A phenylalanine on a helix of the target, nestled against aromatic side chains of the binder, is the landmark of this site. The target is a putative redox protein and regulator of disulfide bond formation from Archaeoglobaceae, and the binder is a nanobody. All structures and binding effects here are computed estimates that only experiments could confirm.

Target sequence: MKVRKSVDCIGMFCPTPLFEARKAVEEVEVGEIVEVLADDPSAKKDIPEWAERAGHEVVDVKEDDGVFIIKIRRGV

Starting nanobody: QLQLVESGGGLVQAGGSLRLSCTASGSTYDMGWFRQGPGKEREFVAYIDASRDRIYYADSVKGRFTISRDNAKNTLYLQMNSLKSEDTAVYYCAADPTPYSPAMVWGKGTRVTVSS

Backbone model:
Amino acid sequence: MKVRKSVDCIGMFCPTPLFEARKAVEEVEVGEIVEVLADDPSAKKDIPEWAERAGHEVVDVKEDDGVFIIKIRRGV
Amino acid sequence: QLQLVESGGGLVQAGGSLRLSCTASGSTYDMGWFRQGPGKEREFVAYIDASRDRIYYADSVKGRFTISRDNAKNTLYLQMNSLKSEDTAVYYCAADPTPYSPAMVWGKGTRVTVSS
Repeated sequence: MKVRKSVDCIGMFCPTPLFEARKAVEEVEVGEIVEVLADDPSAKKDIPEWAERAGHEVVDVKEDDGVFIIKIRRGV
Repeated sequence: QLQLVESGGGLVQAGGSLRLSCTASGSTYDMGWFRQGPGKEREFVAYIDASRDRIYYADSVKGRFTISRDNAKNTLYLQMNSLKSEDTAVYYCAADPTPYSPAMVWGKGTRVTVSS
């Protein structure tokens, strides 16, 4: 999957990673993928939940050494 | 289409207070205040998560700023106390017109200048 934009939210705390993810999704075209890196535990729940309910698609969620890597395809 | 109009900005001396208002033209869910200082990126200030009944503040404003909402007036407020020069910015109101909106709607902003 080709990532159009990657956002580094490591070291940020709730709710900032969510707002950065939302900003990034608005900046890509529908069908394009945003990758979000975050280490706040709230982000691994909050970002996918928002994305799915807002009409986007969470295409991948991975965790590597305490960092969550969340890929979101803009749906609308 | 939802529109947001901010007011209450101005010039104030350090240590002073201001109250910002944001009137919405229609239904809103989550609402918040963001700000953009000179030469900086827009940053989160305070936020009401209506779906979770939670209020969040940026660390830099905790204890000094209070966000509140009057649903009867369709108005969001930001009470800003103990203002510092670092609080100088254009303050933007933002709101979700539906639950879990794809994008927030933004006001045009109101300028706050804190002088020493």

Numbering is sequential along each chain, not by an antibody scheme, and residues belong to the binder unless marked as the target's. Initially, Phe34, Phe44 and Tyr47 surround target Phe19, Asp96 pairs with target Arg22, and the loop from Tyr100 to Met104 lies across the target's helices. Each step mutates the current lead, the best design so far.

Is the Y56L/A103E variant worth pursuing for binding?

Prediction: No, it binds far worse. Tyr56 lay against target Cys14 and Pro15, and Ala103 against target Glu26; the variant cannot be placed reliably. Losing the ring or bringing two acids together could each be responsible.

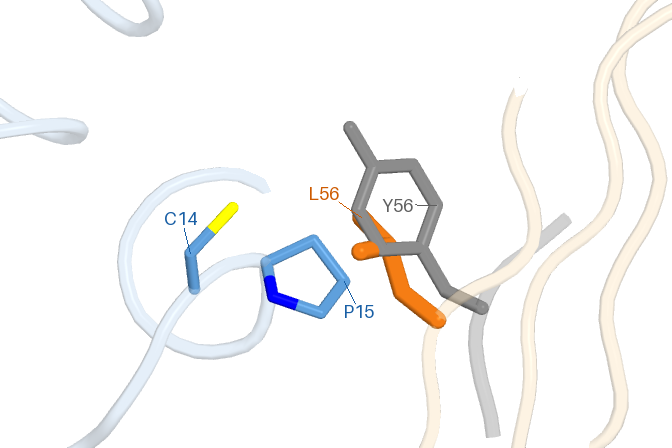
Y56L beside target Cys14 and Pro15, with the old side chain gray, the new one orange and target residues blue. In every panel, a dashed line is a polar contact in that particular model; the text follows the consensus of the predictions, so the two can differ.

Does Y47A/S101Y show enhanced affinity over the starting design?

Prediction: No, diminished. Tyr47 covered target Phe19, and the Ser101 backbone hydrogen-bonded to target Arg22 and Trp50. No dependable binding mode emerges, perhaps because one site loses packing while the other is crowded.

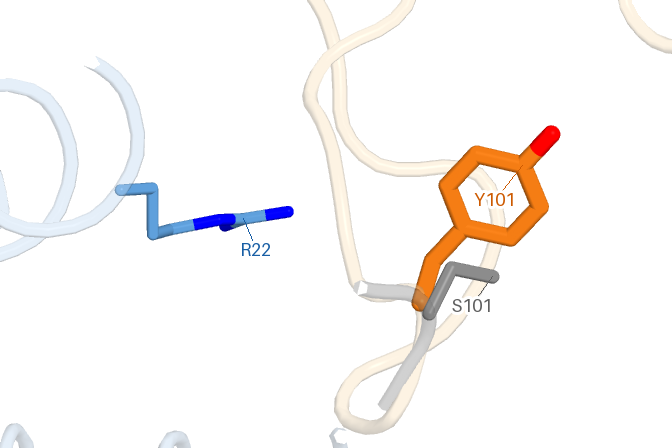
S101Y with target Arg22.

Rank Y47W/A103R against the starting design: which binds more strongly?

Prediction: The variant appears much stronger, and becomes the current lead. Trp47 stays on target Phe19, and Arg103 on target Glu26, despite the nearby positive charge of target Arg74. Met104 now reaches target Phe19 and the Pro99 backbone bonds to target Arg53, while Ser101 loses its backbone hydrogen bonds. Larger side chains may fill the interface better, though neither mutation can be credited alone.

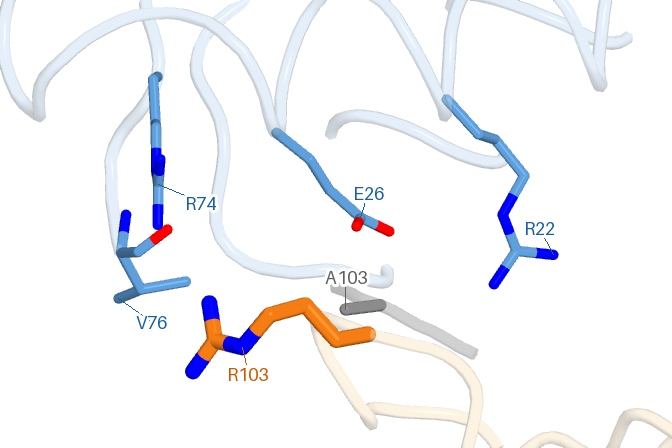
A103R with target Arg22, Glu26, Arg74 and Val76.

Is R103S a poorer binder than the current lead?

Prediction: Yes, much poorer. Arginine rested against target Glu26, whereas serine only grazes target Arg22 and Glu26. Arginine's reach, and perhaps its charge, apparently outweighs any repulsion from target Arg74.

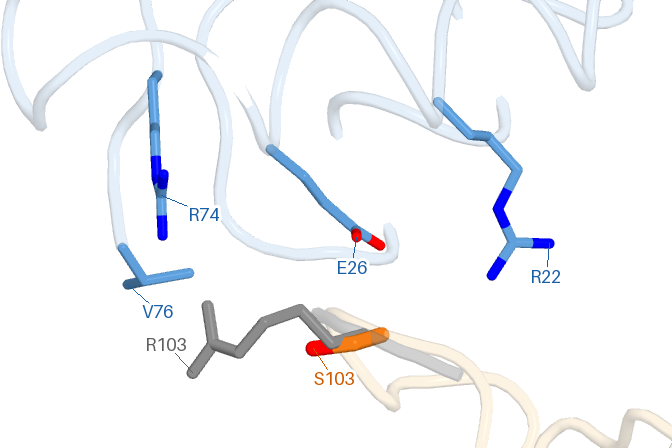
R103S with target Arg22, Glu26, Arg74 and Val76.

Is S101L worth pursuing for binding?

Prediction: No, it binds far worse. Ser101 only brushed target Ala54, and leucine finds no lasting partner. Tyr100, Pro102 and Arg103 lose their packing against target Arg53, Val76 and Glu26, respectively, suggesting that bulk here displaces the loop.

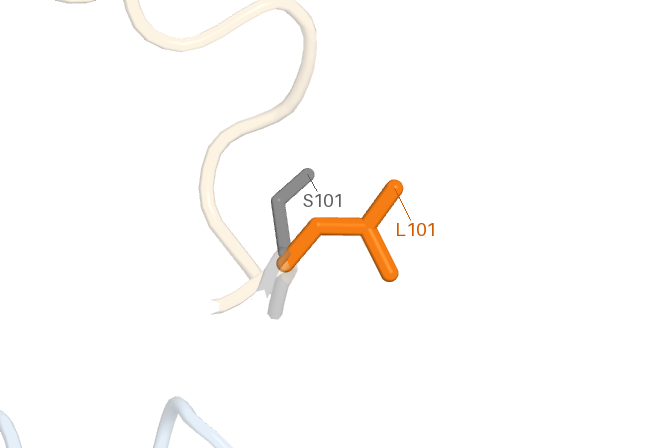
S101L, with no target residue near enough to draw.

Does Y100F/R103P improve on the current lead's affinity?

Prediction: No, affinity is greatly diminished. Tyr100 leaned on target Arg53 and Arg103 on target Glu26, but the variant has no trustworthy placement. Phenylalanine lacks the hydroxyl, and proline removes a long side chain while constraining the backbone; either could matter.

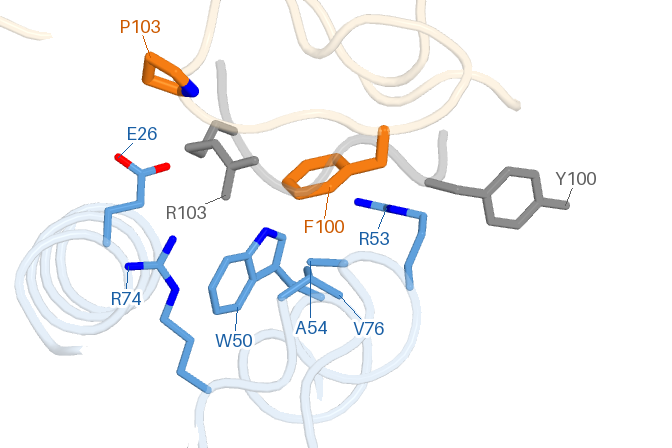
Y100F/R103P with target Glu26, Trp50, Arg53, Ala54, Arg74 and Val76.

Which binds more strongly, S51E/R52K or the current lead?

Prediction: The variant appears stronger, and both mutations carry forward. Neither position held a steady contact in the preceding lead, and Glu51 still has none. Lys52 forms salt bridges with target Asp46 and Glu49, as Arg52 did at the start, although target Lys45 is close. Tyr100 gains a hydrogen bond to target Glu49 and packing against it and target Trp50, while Pro99 loses its bond to target Arg53. Better engagement of this acidic patch plausibly explains the gain.

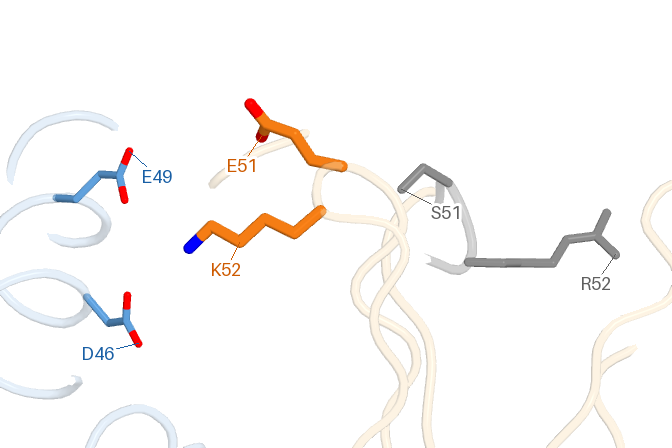
S51E/R52K with target Asp46 and Glu49, the old binder laid onto the new pose.

Is Y100I/R103L a poorer binder than the current lead?

Prediction: Yes, by a wide margin. Ile100 touches target Arg53 and Ala54 but lacks tyrosine's hold on target Glu49 and Trp50. Leu103 stays against target Glu26 without the hydrogen bond that Arg103 makes, in this lead, to the backbone of target Val76. Contacts elsewhere are reshuffled, and new ones, such as Phe44 on target Thr16, apparently cannot compensate.

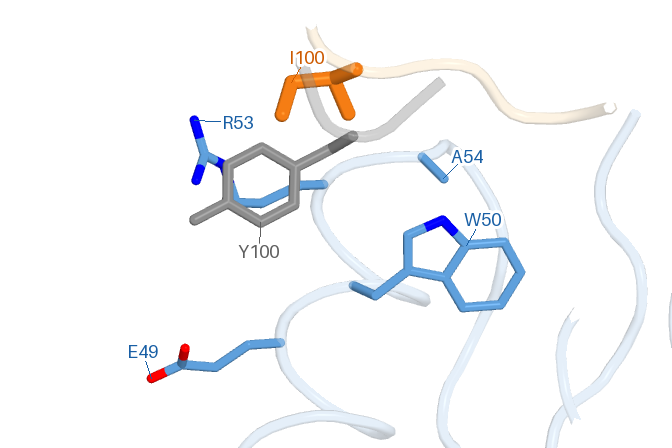
Y100I with target Glu49, Trp50, Arg53 and Ala54.

Does S101M/R103N merit pursuing as a binder?

Prediction: No, it binds much worse. In this lead the Ser101 backbone again bonds to target Arg22 and Trp50, whereas Met101 merely skims target Arg22 and Ala54. Asn103 retains target Glu26 but loses the bond to target Val76. Tyr100 also releases target Glu49 and Trp50, suggesting a disturbance along the loop.

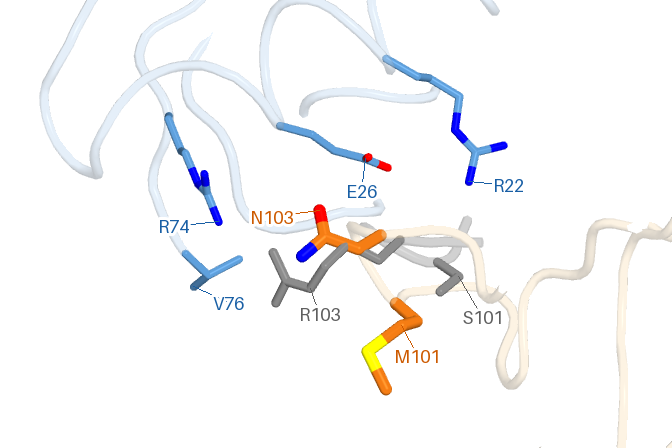
S101M/R103N with target Arg22, Glu26, Arg74 and Val76.

Does Y100R/R103P show enhanced affinity over the current lead?

Prediction: No, sharply diminished. Arg100 hardly reaches target Arg53 and Ala54, where tyrosine was well seated, and Pro103 meets target Glu26 without bonding to target Val76. Ser101 gains a bond to target Arg53 but loses its backbone bond to target Arg22. A positive charge may be a poor substitute for a ring beside target Arg53.

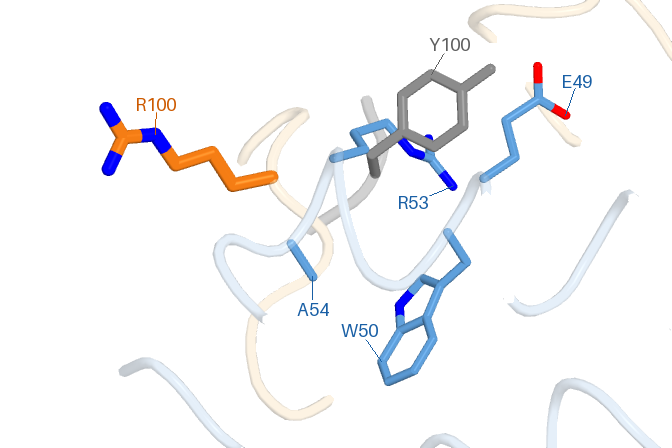
Y100R with target Glu49, Trp50, Arg53 and Ala54.

Rank R103Y/M104L against the current lead: which binds more strongly?

Prediction: The current lead does. Tyr103 trades arginine's packing and hydrogen bond for glancing contact with target Arg22 and Glu26. Leu104 keeps target Arg22 but misses target Phe19, which the longer, flexible methionine may be better shaped to reach.

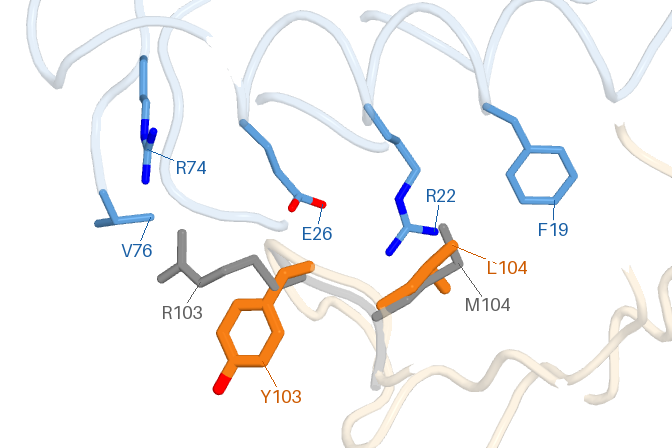
R103Y/M104L with target Phe19, Arg22, Glu26, Arg74 and Val76.

Is D96N/Y100K a poorer binder than the current lead?

Prediction: Yes, far poorer, and its position on the target is uncertain. Asparagine lacks the charge with which Asp96 paired with target Arg22, and lysine lacks the ring that lay against target Glu49, Trp50 and Arg53. Their separate costs are unknown.

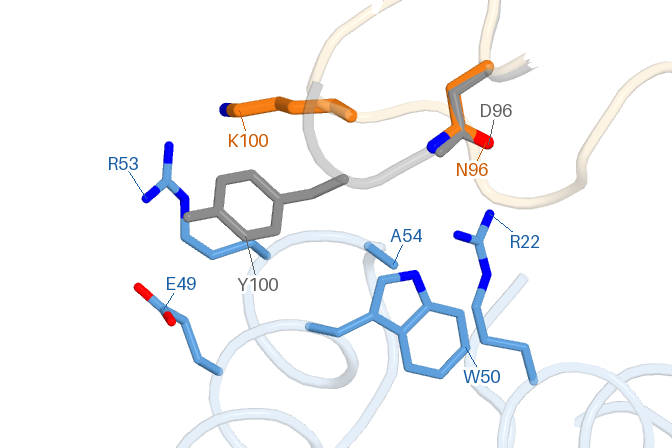
D96N/Y100K laid onto the earlier design's pose, with target Arg22, Glu49, Trp50, Arg53 and Ala54.

Is S101H/P102W worth pursuing for binding?

Prediction: No, it binds far worse. His101 preserves serine's backbone bonds to target Arg22 and Trp50, and Trp102, like proline, rests on target Val76. Glu51 gains a salt bridge with target Arg53, yet Tyr100 lets go of target Glu49 and Trp50, so the bulkier pair may fit only at its neighbor's expense.

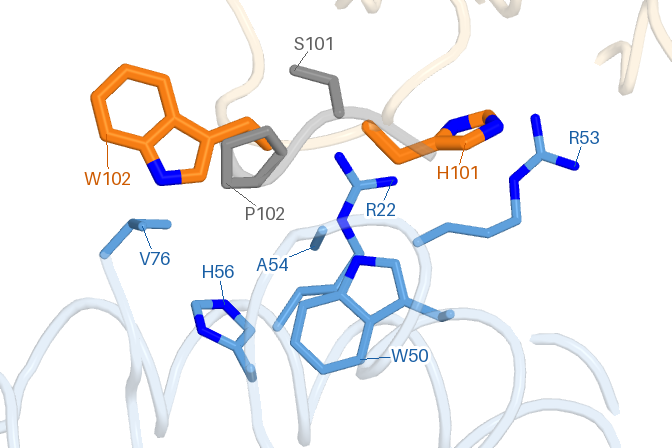
S101H/P102W with target Arg22, Trp50, Arg53, Ala54, His56 and Val76.

Does D30S show enhanced affinity over the current lead?

Prediction: Yes, enhanced, and the variant becomes the current lead. Neither Asp30 nor Ser30 touches the target steadily, and Glu41 loses its salt bridge with target Lys23. The contacts do not explain this gain.

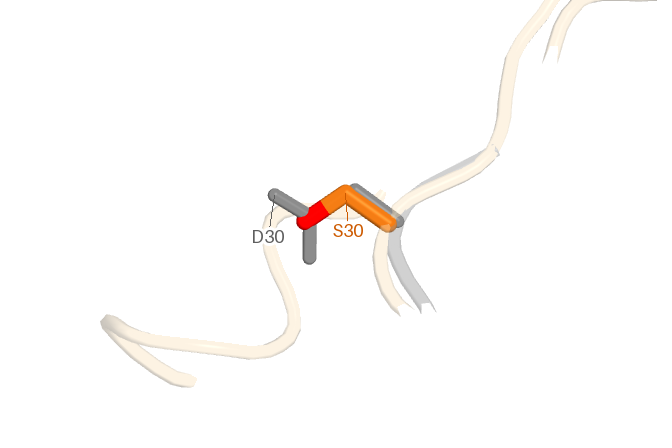
D30S, with no target residue near enough to draw.

Which binds more strongly, W47V/S101W or the current lead?

Prediction: The current lead, by far. Trp47 covered target Phe19 and the Ser101 backbone bonded to target Arg22 and Trp50; the variant settles into no reliable arrangement. Valine may leave a gap while tryptophan crowds the loop.

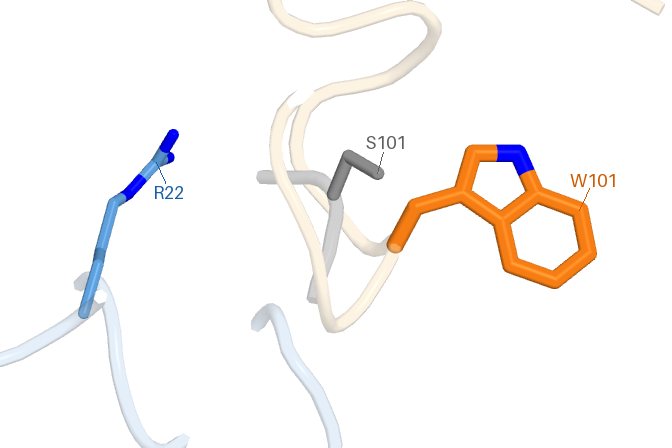
S101W with target Arg22.

Is Y100R/R103E a poorer binder than the current lead?

Prediction: Yes, much poorer. Glu103 stays on target Glu26 and forms a salt bridge with target Arg74, but loses the bond to target Val76. Arg100 only grazes target Arg53 and Ala54, and Ser101 loses its backbone bonds. A new charge pair apparently cannot offset these losses.

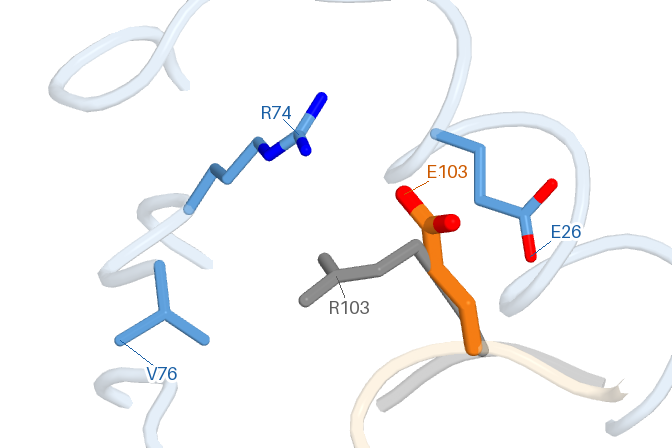
R103E with target Glu26, Arg74 and Val76.

Is S101I worth pursuing for binding?

Prediction: No, it binds far worse. Isoleucine exchanges the backbone bonds to target Arg22 and Trp50 for a faint touch on target Ala54. Lys52, Tyr100 and Arg103 also lose contacts, although Glu41 and Glu51 gain salt bridges. The branched side chain probably distorts the loop.

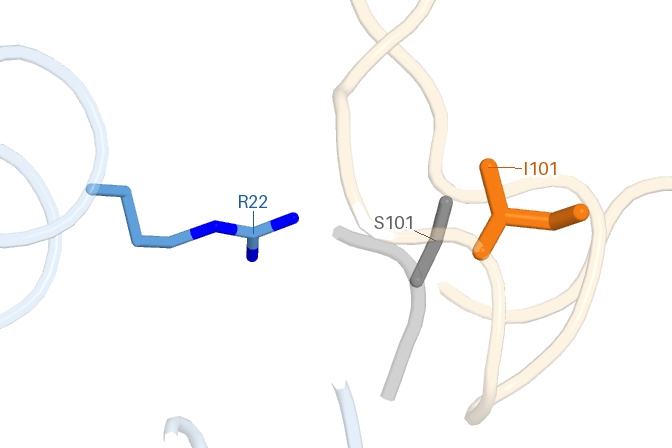
S101I with target Arg22.

Does W47V/P102V show enhanced affinity over the current lead?

Prediction: No, greatly diminished. Trp47 lay on target Phe19 and Pro102 on target Ala54 and Val76, but the variant cannot be positioned with confidence. Lost aromatic surface and a looser loop are both plausible causes.

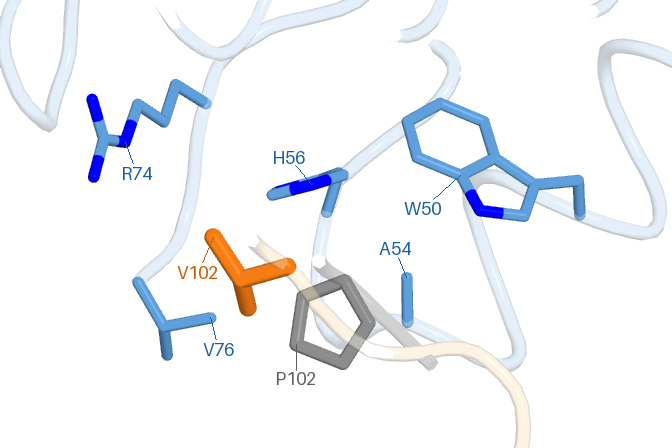
P102V with target Trp50, Ala54, His56, Arg74 and Val76.

The best design overall carries D30S/Y47W/S51E/R52K/A103R. It is predicted to bind far better than the start, with a confidently modelled interface.

Final nanobody: QLQLVESGGGLVQAGGSLRLSCTASGSTYSMGWFRQGPGKEREFVAWIDAEKDRIYYADSVKGRFTISRDNAKNTLYLQMNSLKSEDTAVYYCAADPTPYSPRMVWGKGTRVTVSS

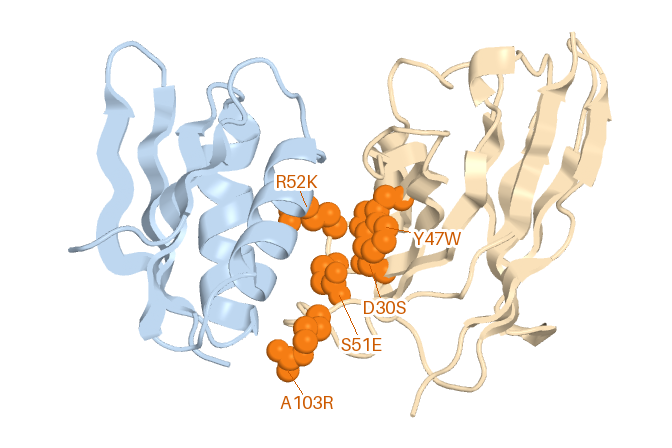
The final complex, with the target pale blue, the binder pale orange and side chains that differ from the start as orange spheres.

The predictions favor aromatic side chains around target Phe19, supplied by Phe34, Phe44 and Trp47 and joined by Met104, with Tyr56 covering target Cys14 and Pro15. They favor complementary charges alongside: Asp96 for target Arg22, and Lys52 for target Asp46 and Glu49.

In the loop, they favor tyrosine at 100 against target Glu49, Trp50 and Arg53, a small serine at 101 whose backbone can bond to target Arg22 and Trp50, proline at 102 against target Ala54 and Val76, and a long arginine at 103 spanning target Glu26 and the backbone of target Val76. Single mutations argue most clearly against enlarging Ser101 or shortening Arg103 to serine. Removing the ring at 47 or 100 also looks unfavorable, though that evidence comes only from paired mutations.